Interviewer: The target is pyruvate kinase from Bacillota, possibly just one domain of it, and the binder is a nanobody.

Target sequence: MKGIIDRFEGDIAVIELENNEFIDVNISDLPKNISTGDVIELLDGKINLCIDETKHKKQAIEDLMDELFE

Starting nanobody: QVQLQESGGGLVQPGGSLRLSCAASGFITAASILSWVRQAPGEGREWVSSINRNGDEIYYADSVKGRFTIARDNVKNTLYLLMDSLKSDDTAVYYCARVSILSKEIDSWGQGTQVTVSS

In silico complex, binder last:
């Protein structure tokens, strides 16, 4: 399952998931050097940073707009 | 619940300029892509421009590059489209929309504002 880091509140990262739900995750449980807008994957109870998807987000957005609109 | 309301449309001559506004209520998230879309009579919806929450990722359709500028005021939670060098082909109802890059769906639409470019 994919998600995006939405914001930080103290020691908590608030993450938006693909199903439009939000979860709170302790920053100590996350990879180092994370920022808002970073794409993450939740797999088997672990959270990993999706570096390639974070960097390719711009192209994915352009492709999505071409799919949703004419 | 998020509501979007467009304003600023009107009648303008070819070569003219117009600025559209879209007031948003509610929270804009890191997954949100704020978009301008237009629909001419009898045609489908055509994507125009998009911007992310922070304003640092900006996208334009080829048909409007160099003529239109998208911007966002985070304090007012307002999306703008500055349209320059308008052509008759730009005549349409312009909508703002919120798209989620996680769900890959349009989750909010405005009611639209009419832009008419006529000599």
């Amino acid at each position: 399952m994919k998600g995006i880091i939405d914001r930080f509140e103290g020691d908590i990262a608030v993450i938006e998931l693909e199903n439009n739900e939000f979860i709170d995750v302790n920053i100590s449980d996350l990879p180092k050097n994370i920022s808002t807008g970073d794409v993450i994957e939740l797999l088997d109870g672990k959270i990993n940073l999706c570096i390639d998807e974070t960097k390719h987000k711009k192209q994915a957005i352009e492709d999505l707009m071409d799919e949703l609109f004419e | 619940q998020v509501q979007l309301q467009e304003s600023g449309g009107g009648l303008v001559q070819p070569g003219g300029s117009l600025r559209l506004s879209c007031a948003a209520s509610g929270f804009i998230t890191a997954a949100s892509i704020l978009s301008w879309v237009r629909q001419a009579p009898g045609e489908g919806r055509e994507w125009v421009s998009s911007i992310n929450r922070n304003g640092d990722e900006i996208y334009y359709a080829d048909s409007v590059k160099g003529r239109f500028t998208i911007a966002r005021d985070n304090v007012k939670n307002t999306l703008y489209l500055l349209m320059d060098s308008l052509k008759s082909d730009d005549t349409a109802v312009y909508y703002c929309a919120r798209v989620s890059i996680l769900s890959k769906e349009i989750d909010s639409w405005g009611q639209g504002t009419q832009v008419t470019v006529s000599s």

Where do they meet?

Designer: The site spans the target's strands around Ile4, Asp6 and Glu16, a helix carrying Ile61, Met65 and Leu68, and Phe69 just beyond. Numbering is sequential along each chain, not by an antibody scheme. All structures and outcomes here are model predictions, not experimental results. Each candidate is built on the template, the best design so far.

Interviewer: Binder Thr29, in CDR1, hydrogen-bonds to target Glu16. Is T29G a gain, a loss or neutral for binding?

Designer: Neutral, by prediction, so the template stays. Glycine loses that bond, but the backbones of binder Ala30 and Ala31 now bond to Glu16, which may compensate.

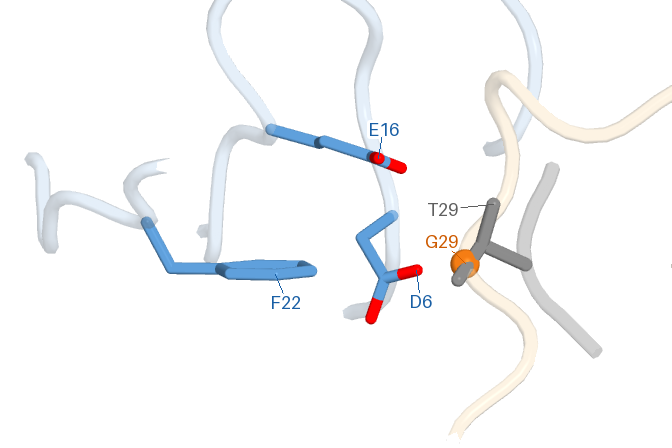
T29G, with the old side chain gray, the new residue orange, and target Asp6, Glu16 and Phe22 blue. The close-ups each come from a single predicted structure, whose polar contacts are dashed; some don't hold up in repeat predictions, and the text doesn't count them.

Interviewer: Val99, in CDR3, rests against target Met65, Leu68 and Phe69. After V99T, how well does the nanobody bind?

Designer: About as well as before, in the model. Threonine keeps only the Leu68 contact, though its similar shape may make it tolerable. Valine stays.

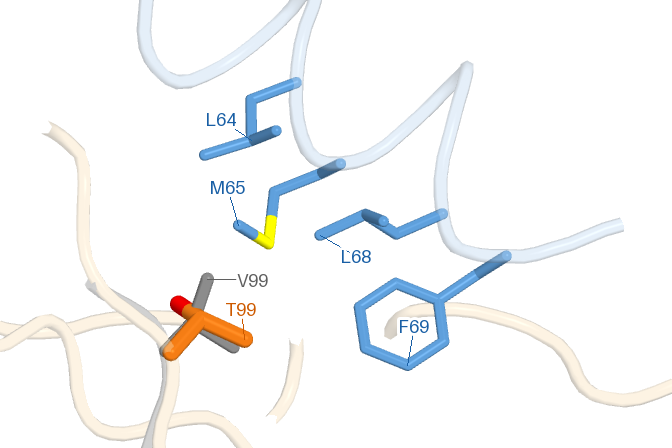
V99T beside target Leu64, Met65, Leu68 and Phe69.

Interviewer: Ser50, in CDR2, only grazes target Met65. If I introduce S50F, does binding go down?

Designer: No, it is predicted to go up, and this becomes the template. The ring lies against target Ile61, Glu62 and Met65, probably covering a largely hydrophobic helix face that serine cannot. Binder Trp47 also gains a hydrogen bond to target Asp66.

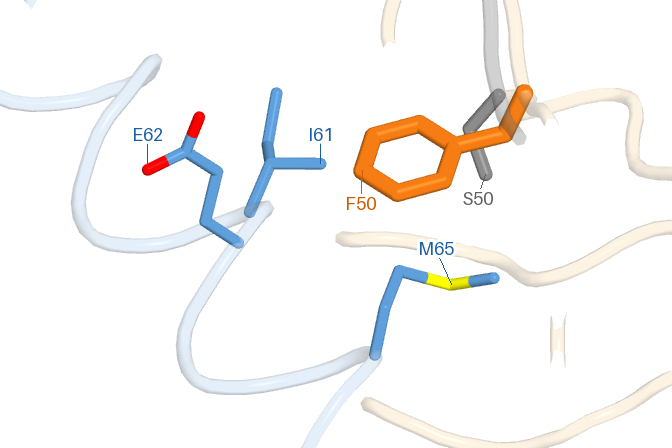
S50F with target Ile61, Glu62 and Met65.

Interviewer: In this template, binder Thr29 bonds to target Glu16 and also touches Phe22. How would you label T29I?

Designer: A predicted loss. Isoleucine has no hydroxyl to offer and finds no steady contact. The pose shifts, and binder Ala30 and Arg53 lose hydrogen bonds to target Asp6. Since glycine is tolerated, added bulk may matter more than the missing hydroxyl.

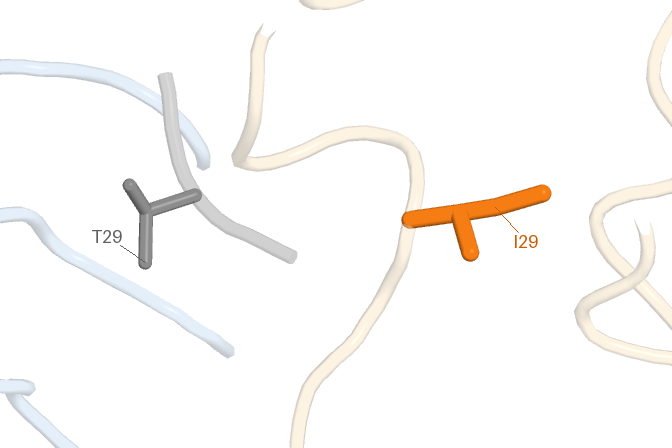
T29I, with the old binder laid onto the new pose.

Interviewer: T29S/F50S changes that same threonine and removes the ring from the target helix. How well does this candidate bind?

Designer: Less well than the template, the model suggests. Binder Ser29 keeps the bond to target Glu16, but Ser50 hardly reaches target Met65. Losing the ring is the likely cause, although the pair doesn't isolate it.

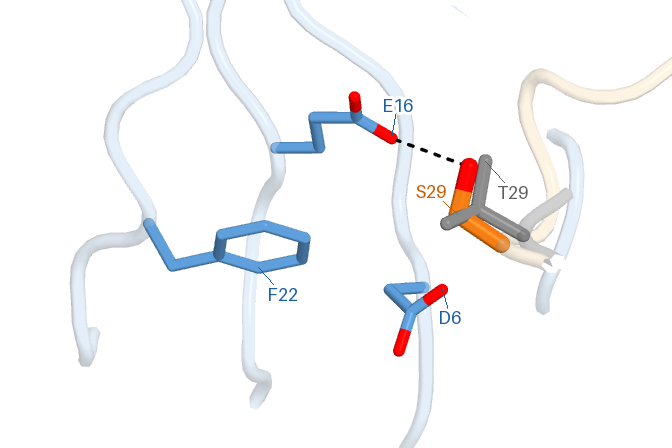
T29S near target Asp6, Glu16 and Phe22.

Interviewer: Asn54, in CDR2, has no steady partner on the target. Does N54Y lower binding?

Designer: Yes, predicted binding drops. Tyrosine merely brushes target Asp6 and Thr36, and the contacts don't explain the loss.

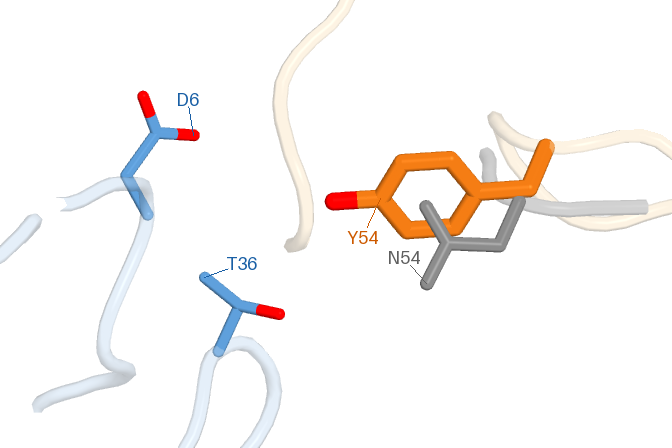
N54Y beside target Asp6 and Thr36.

Interviewer: Ser103, in CDR3, makes only glancing contact with target Glu18. Is S103R a gain, a loss or neutral?

Designer: A computed gain, and it joins S50F in the template. Arginine forms a salt bridge with target Glu16, lies along Glu18 and hydrogen-bonds to Asn20. Its length and positive charge seem to suit this acidic patch.

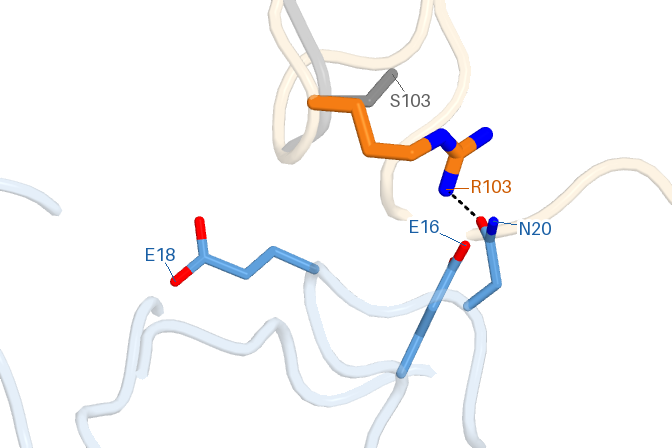
S103R with target Glu16, Glu18 and Asn20.

Interviewer: Ile101, in CDR3, sits among target Ile4, Lys57 and Ile61, while binder Thr29 meets target Glu16 and Phe22. How is binding after T29S/I101L?

Designer: Predicted to be weaker. Serine again keeps the Glu16 bond, but leucine holds only Ile61. Its different branching may fit poorly between strand and helix, though either mutation could be responsible.

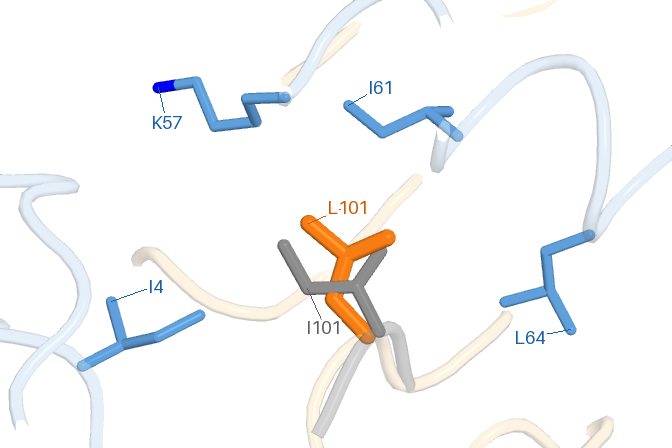
I101L among target Ile4, Lys57, Ile61 and Leu64.

Interviewer: Tyr59, in CDR2, leans on target Lys58 and Glu62. If I change it along with that isoleucine, as Y59Q/I101F, does binding fall?

Designer: No, modelled binding rises, and both mutations enter the template. Glutamine keeps only Lys58. Phenylalanine retains the isoleucine's partners and adds target Ala60, while binder Asn54 gains a hydrogen bond to target Thr36. The larger ring plausibly fills the space better, but neither mutation can be credited alone.

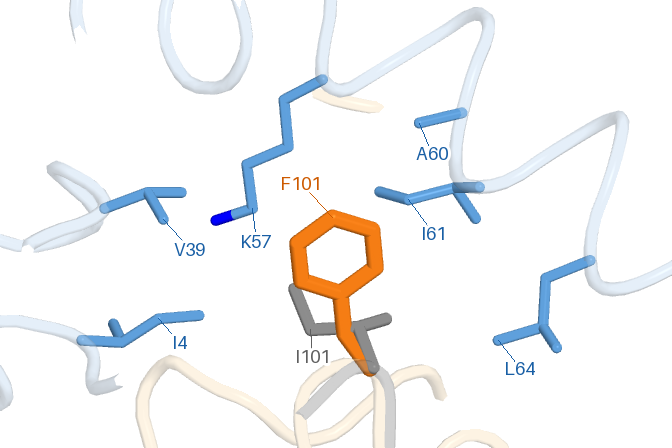
I101F among target Ile4, Val39, Lys57, Ala60, Ile61 and Leu64.

Interviewer: Glu105, in CDR3, just skims target Leu68. What label does E105W get?

Designer: Neutral for predicted binding, so it isn't kept. Tryptophan also only skims Leu68, suggesting that this position offers a large ring little to cover.

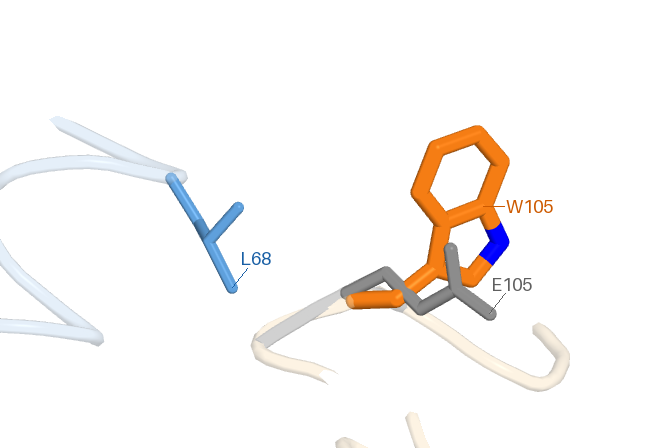
E105W near target Leu68.

Interviewer: Its neighbour Lys104 rests on target Leu64. After K104I, how well does the nanobody bind?

Designer: Far less well, by prediction. Isoleucine actually touches more of the target helix, at Lys57, Ala60, Ile61 and Leu64. However, binder Trp47 loses target Glu62, and binder Asn54 loses target Thr36. A branched side chain here may unsettle the wider interface.

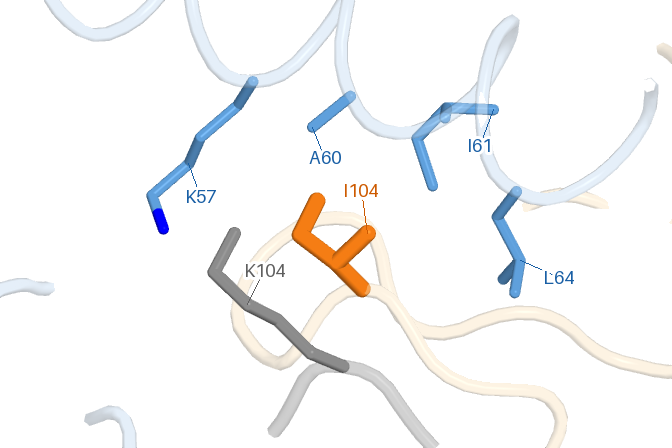
K104I with target Lys57, Ala60, Ile61 and Leu64.

Interviewer: Ala31, in CDR1, lightly touches target Ile4 and Glu16, and binder Phe50 covers the target helix. Does A31G/F50S reduce binding?

Designer: Yes, it is expected to drop. The glycine backbone bonds to Glu16, but serine gives up most of the helix contact, and binder Trp47 loses its bond to target Asp66. Those losses probably outweigh the new bond.

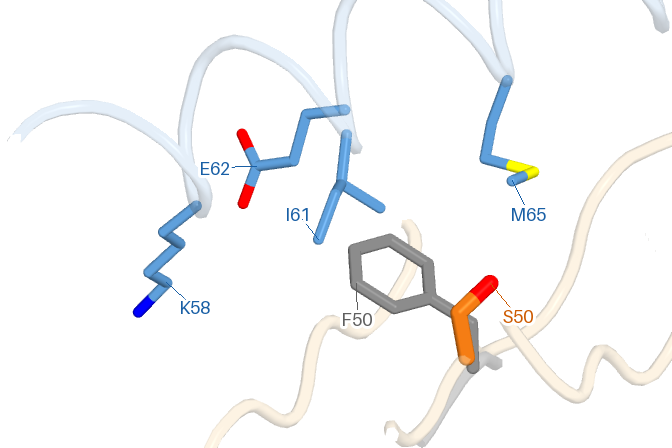
F50S beside target Lys58, Ile61, Glu62 and Met65.

Interviewer: Back to binder Lys104, on target Leu64. Is K104R a gain, a loss or neutral?

Designer: Neutral in the model, so lysine stays. Arginine keeps Leu64 and adds a salt bridge to target Glu67. It preserves the long, flexible, charged character, and the bridge may add little because water competes for surface charges.

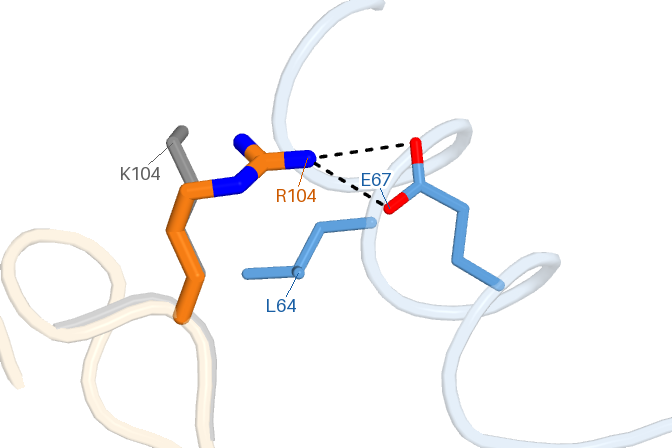
K104R with target Leu64 and Glu67.

Interviewer: In CDR1, Ala30 bonds through its backbone to target Asp6, and Ile33 touches target Ile61. How does binding look after A30I/I33T?

Designer: Far weaker, as computed. Threonine still meets Ile61, but the new isoleucine contacts target Phe22 instead of Asp6. Binder Thr29 loses its bond to target Glu16, and binder Arg53 its salt bridge to Asp6. Bulk at position 30 may disrupt this polar network, though I33T could contribute.

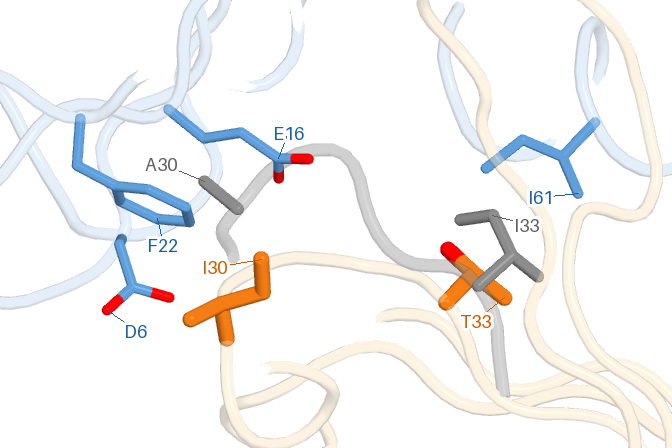
A30I/I33T with target Asp6, Glu16, Phe22 and Ile61, the old binder laid onto the new pose.

Interviewer: Binder Phe50 spans target Ile61, Glu62 and Met65. If I introduce F50S alone, does binding go down?

Designer: Yes, the prediction is a drop. Serine scarcely reaches Met65, and the bond from binder Trp47 to target Asp66 disappears again. This isolates the ring's contribution and supports that reading of the earlier pairs containing F50S.

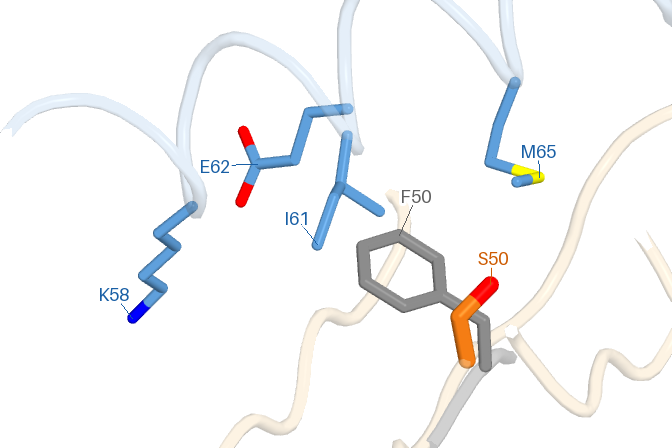
F50S with target Lys58, Ile61, Glu62 and Met65.

Interviewer: Binder Thr29 and Ala30 bond to target Glu16 and Asp6, respectively. How would you label T29I/A30Y?

Designer: A large predicted loss. The pose shifts, leaving isoleucine without a steady partner and tyrosine against target Thr36. Binder Ile28 takes up Asp6, while binder Arg53 loses its hold on it. This stretch of CDR1 seems to accommodate bulk poorly.

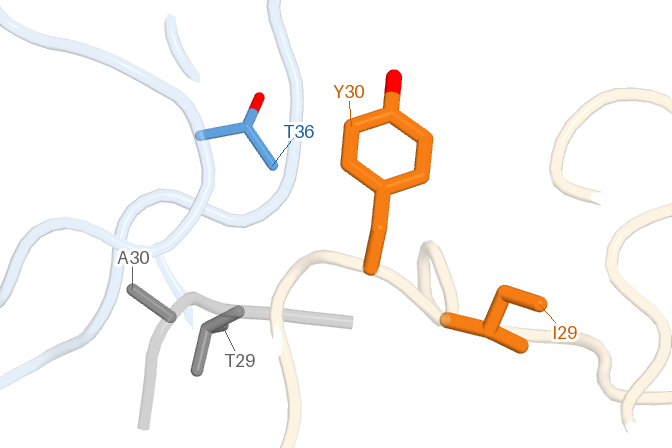
T29I/A30Y with target Thr36, the old binder laid onto the new pose.

Interviewer: Binder Ala31 lies just within reach of target Ile4 and Glu16. After A31R, how well does the candidate bind?

Designer: Far less well, by prediction. The model cannot place the binder with any confidence, so there are no reliable contacts to interpret. Arginine may simply be too large here, despite the nearby acid.

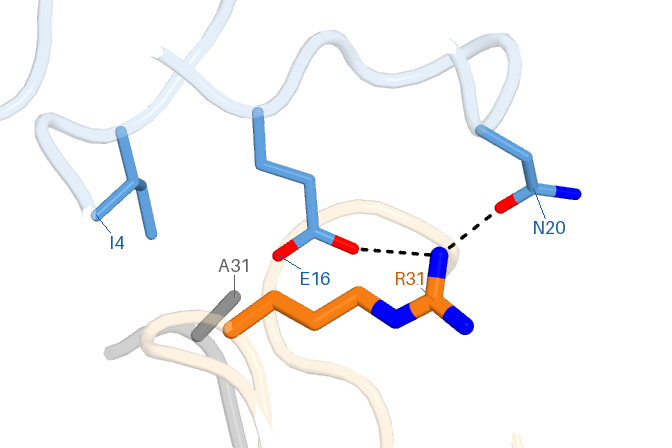
A31R near target Ile4, Glu16 and Asn20.

Interviewer: Phe27, in CDR1, has no lasting target contact. Does F27N weaken binding?

Designer: No, predicted binding holds steady. Asparagine makes no lasting contact either, which probably explains the tolerance. The template is unchanged.

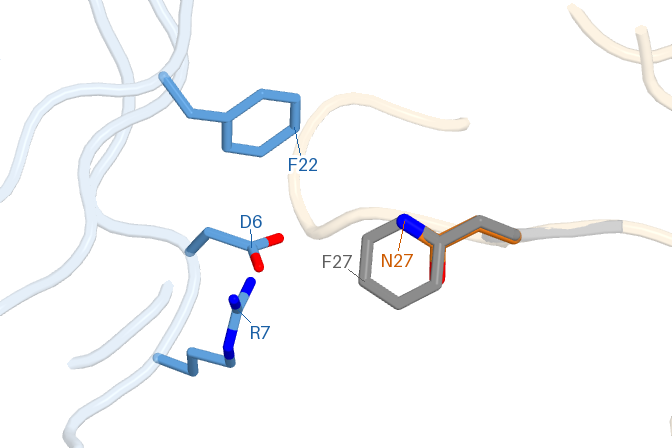
F27N with target Asp6, Arg7 and Phe22.

Interviewer: Arg53, in CDR2, forms a salt bridge with target Asp6 and bonds to its backbone. Binder Phe101 meets target Ile4, Lys57, Ala60 and Ile61. Is R53G/F101H a gain, a loss or neutral?

Designer: A modelled loss. Glycine gives up Asp6, while the smaller, more polar histidine loses Ala60 but keeps the rest. Either mutation could account for it.

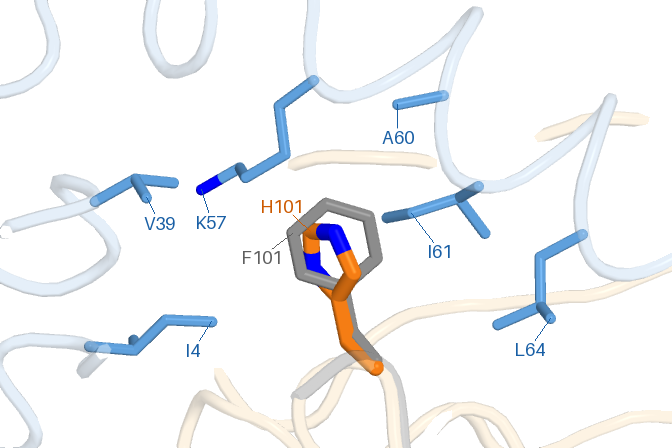
F101H among target Ile4, Val39, Lys57, Ala60, Ile61 and Leu64.

Interviewer: Which design comes out best overall?

Designer: The one carrying S50F/Y59Q/I101F/S103R. It is predicted to bind far better than the starting nanobody, with moderate confidence in the modelled interface.

Its sequence: QVQLQESGGGLVQPGGSLRLSCAASGFITAASILSWVRQAPGEGREWVSFINRNGDEIQYADSVKGRFTIARDNVKNTLYLLMDSLKSDDTAVYYCARVSFLRKEIDSWGQGTQVTVSS

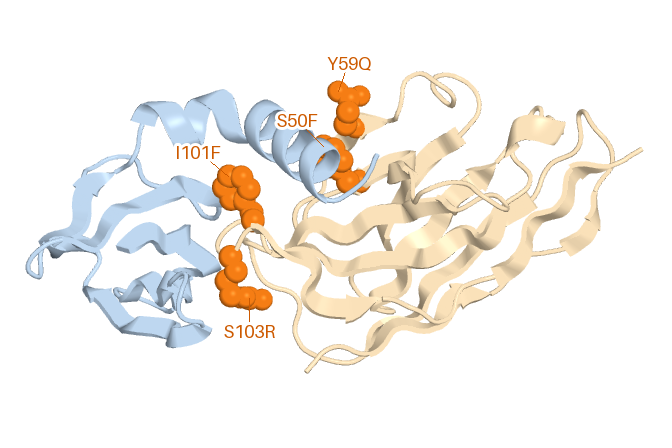
The final complex, with the target pale blue, the binder pale orange and the mutated side chains as orange spheres.

Interviewer: So what does this target want from a binder?

Designer: The predictions favor hydrophobic cover along the target helix. That means aromatic rings at binder position 50, over target Ile61 and Met65, and at 101, between target Ile4 and the helix, though the latter's gain comes paired with Y59Q. Binder Val37, Trp47, Val99, Ile106 and Trp109 surround target Phe69.

On the acidic strands, they favor polar partners: binder Thr29 for target Glu16, binder Arg53 and the Ala30 backbone for target Asp6, and binder Arg103 for target Glu18 and Asn20. Binder Leu102 adds broad contact alongside.

They argue against bulky side chains at binder positions 29 to 31, serine at 50, and isoleucine in place of a long, positive residue at 104. Extra local contacts appear not to help when they cost interactions elsewhere.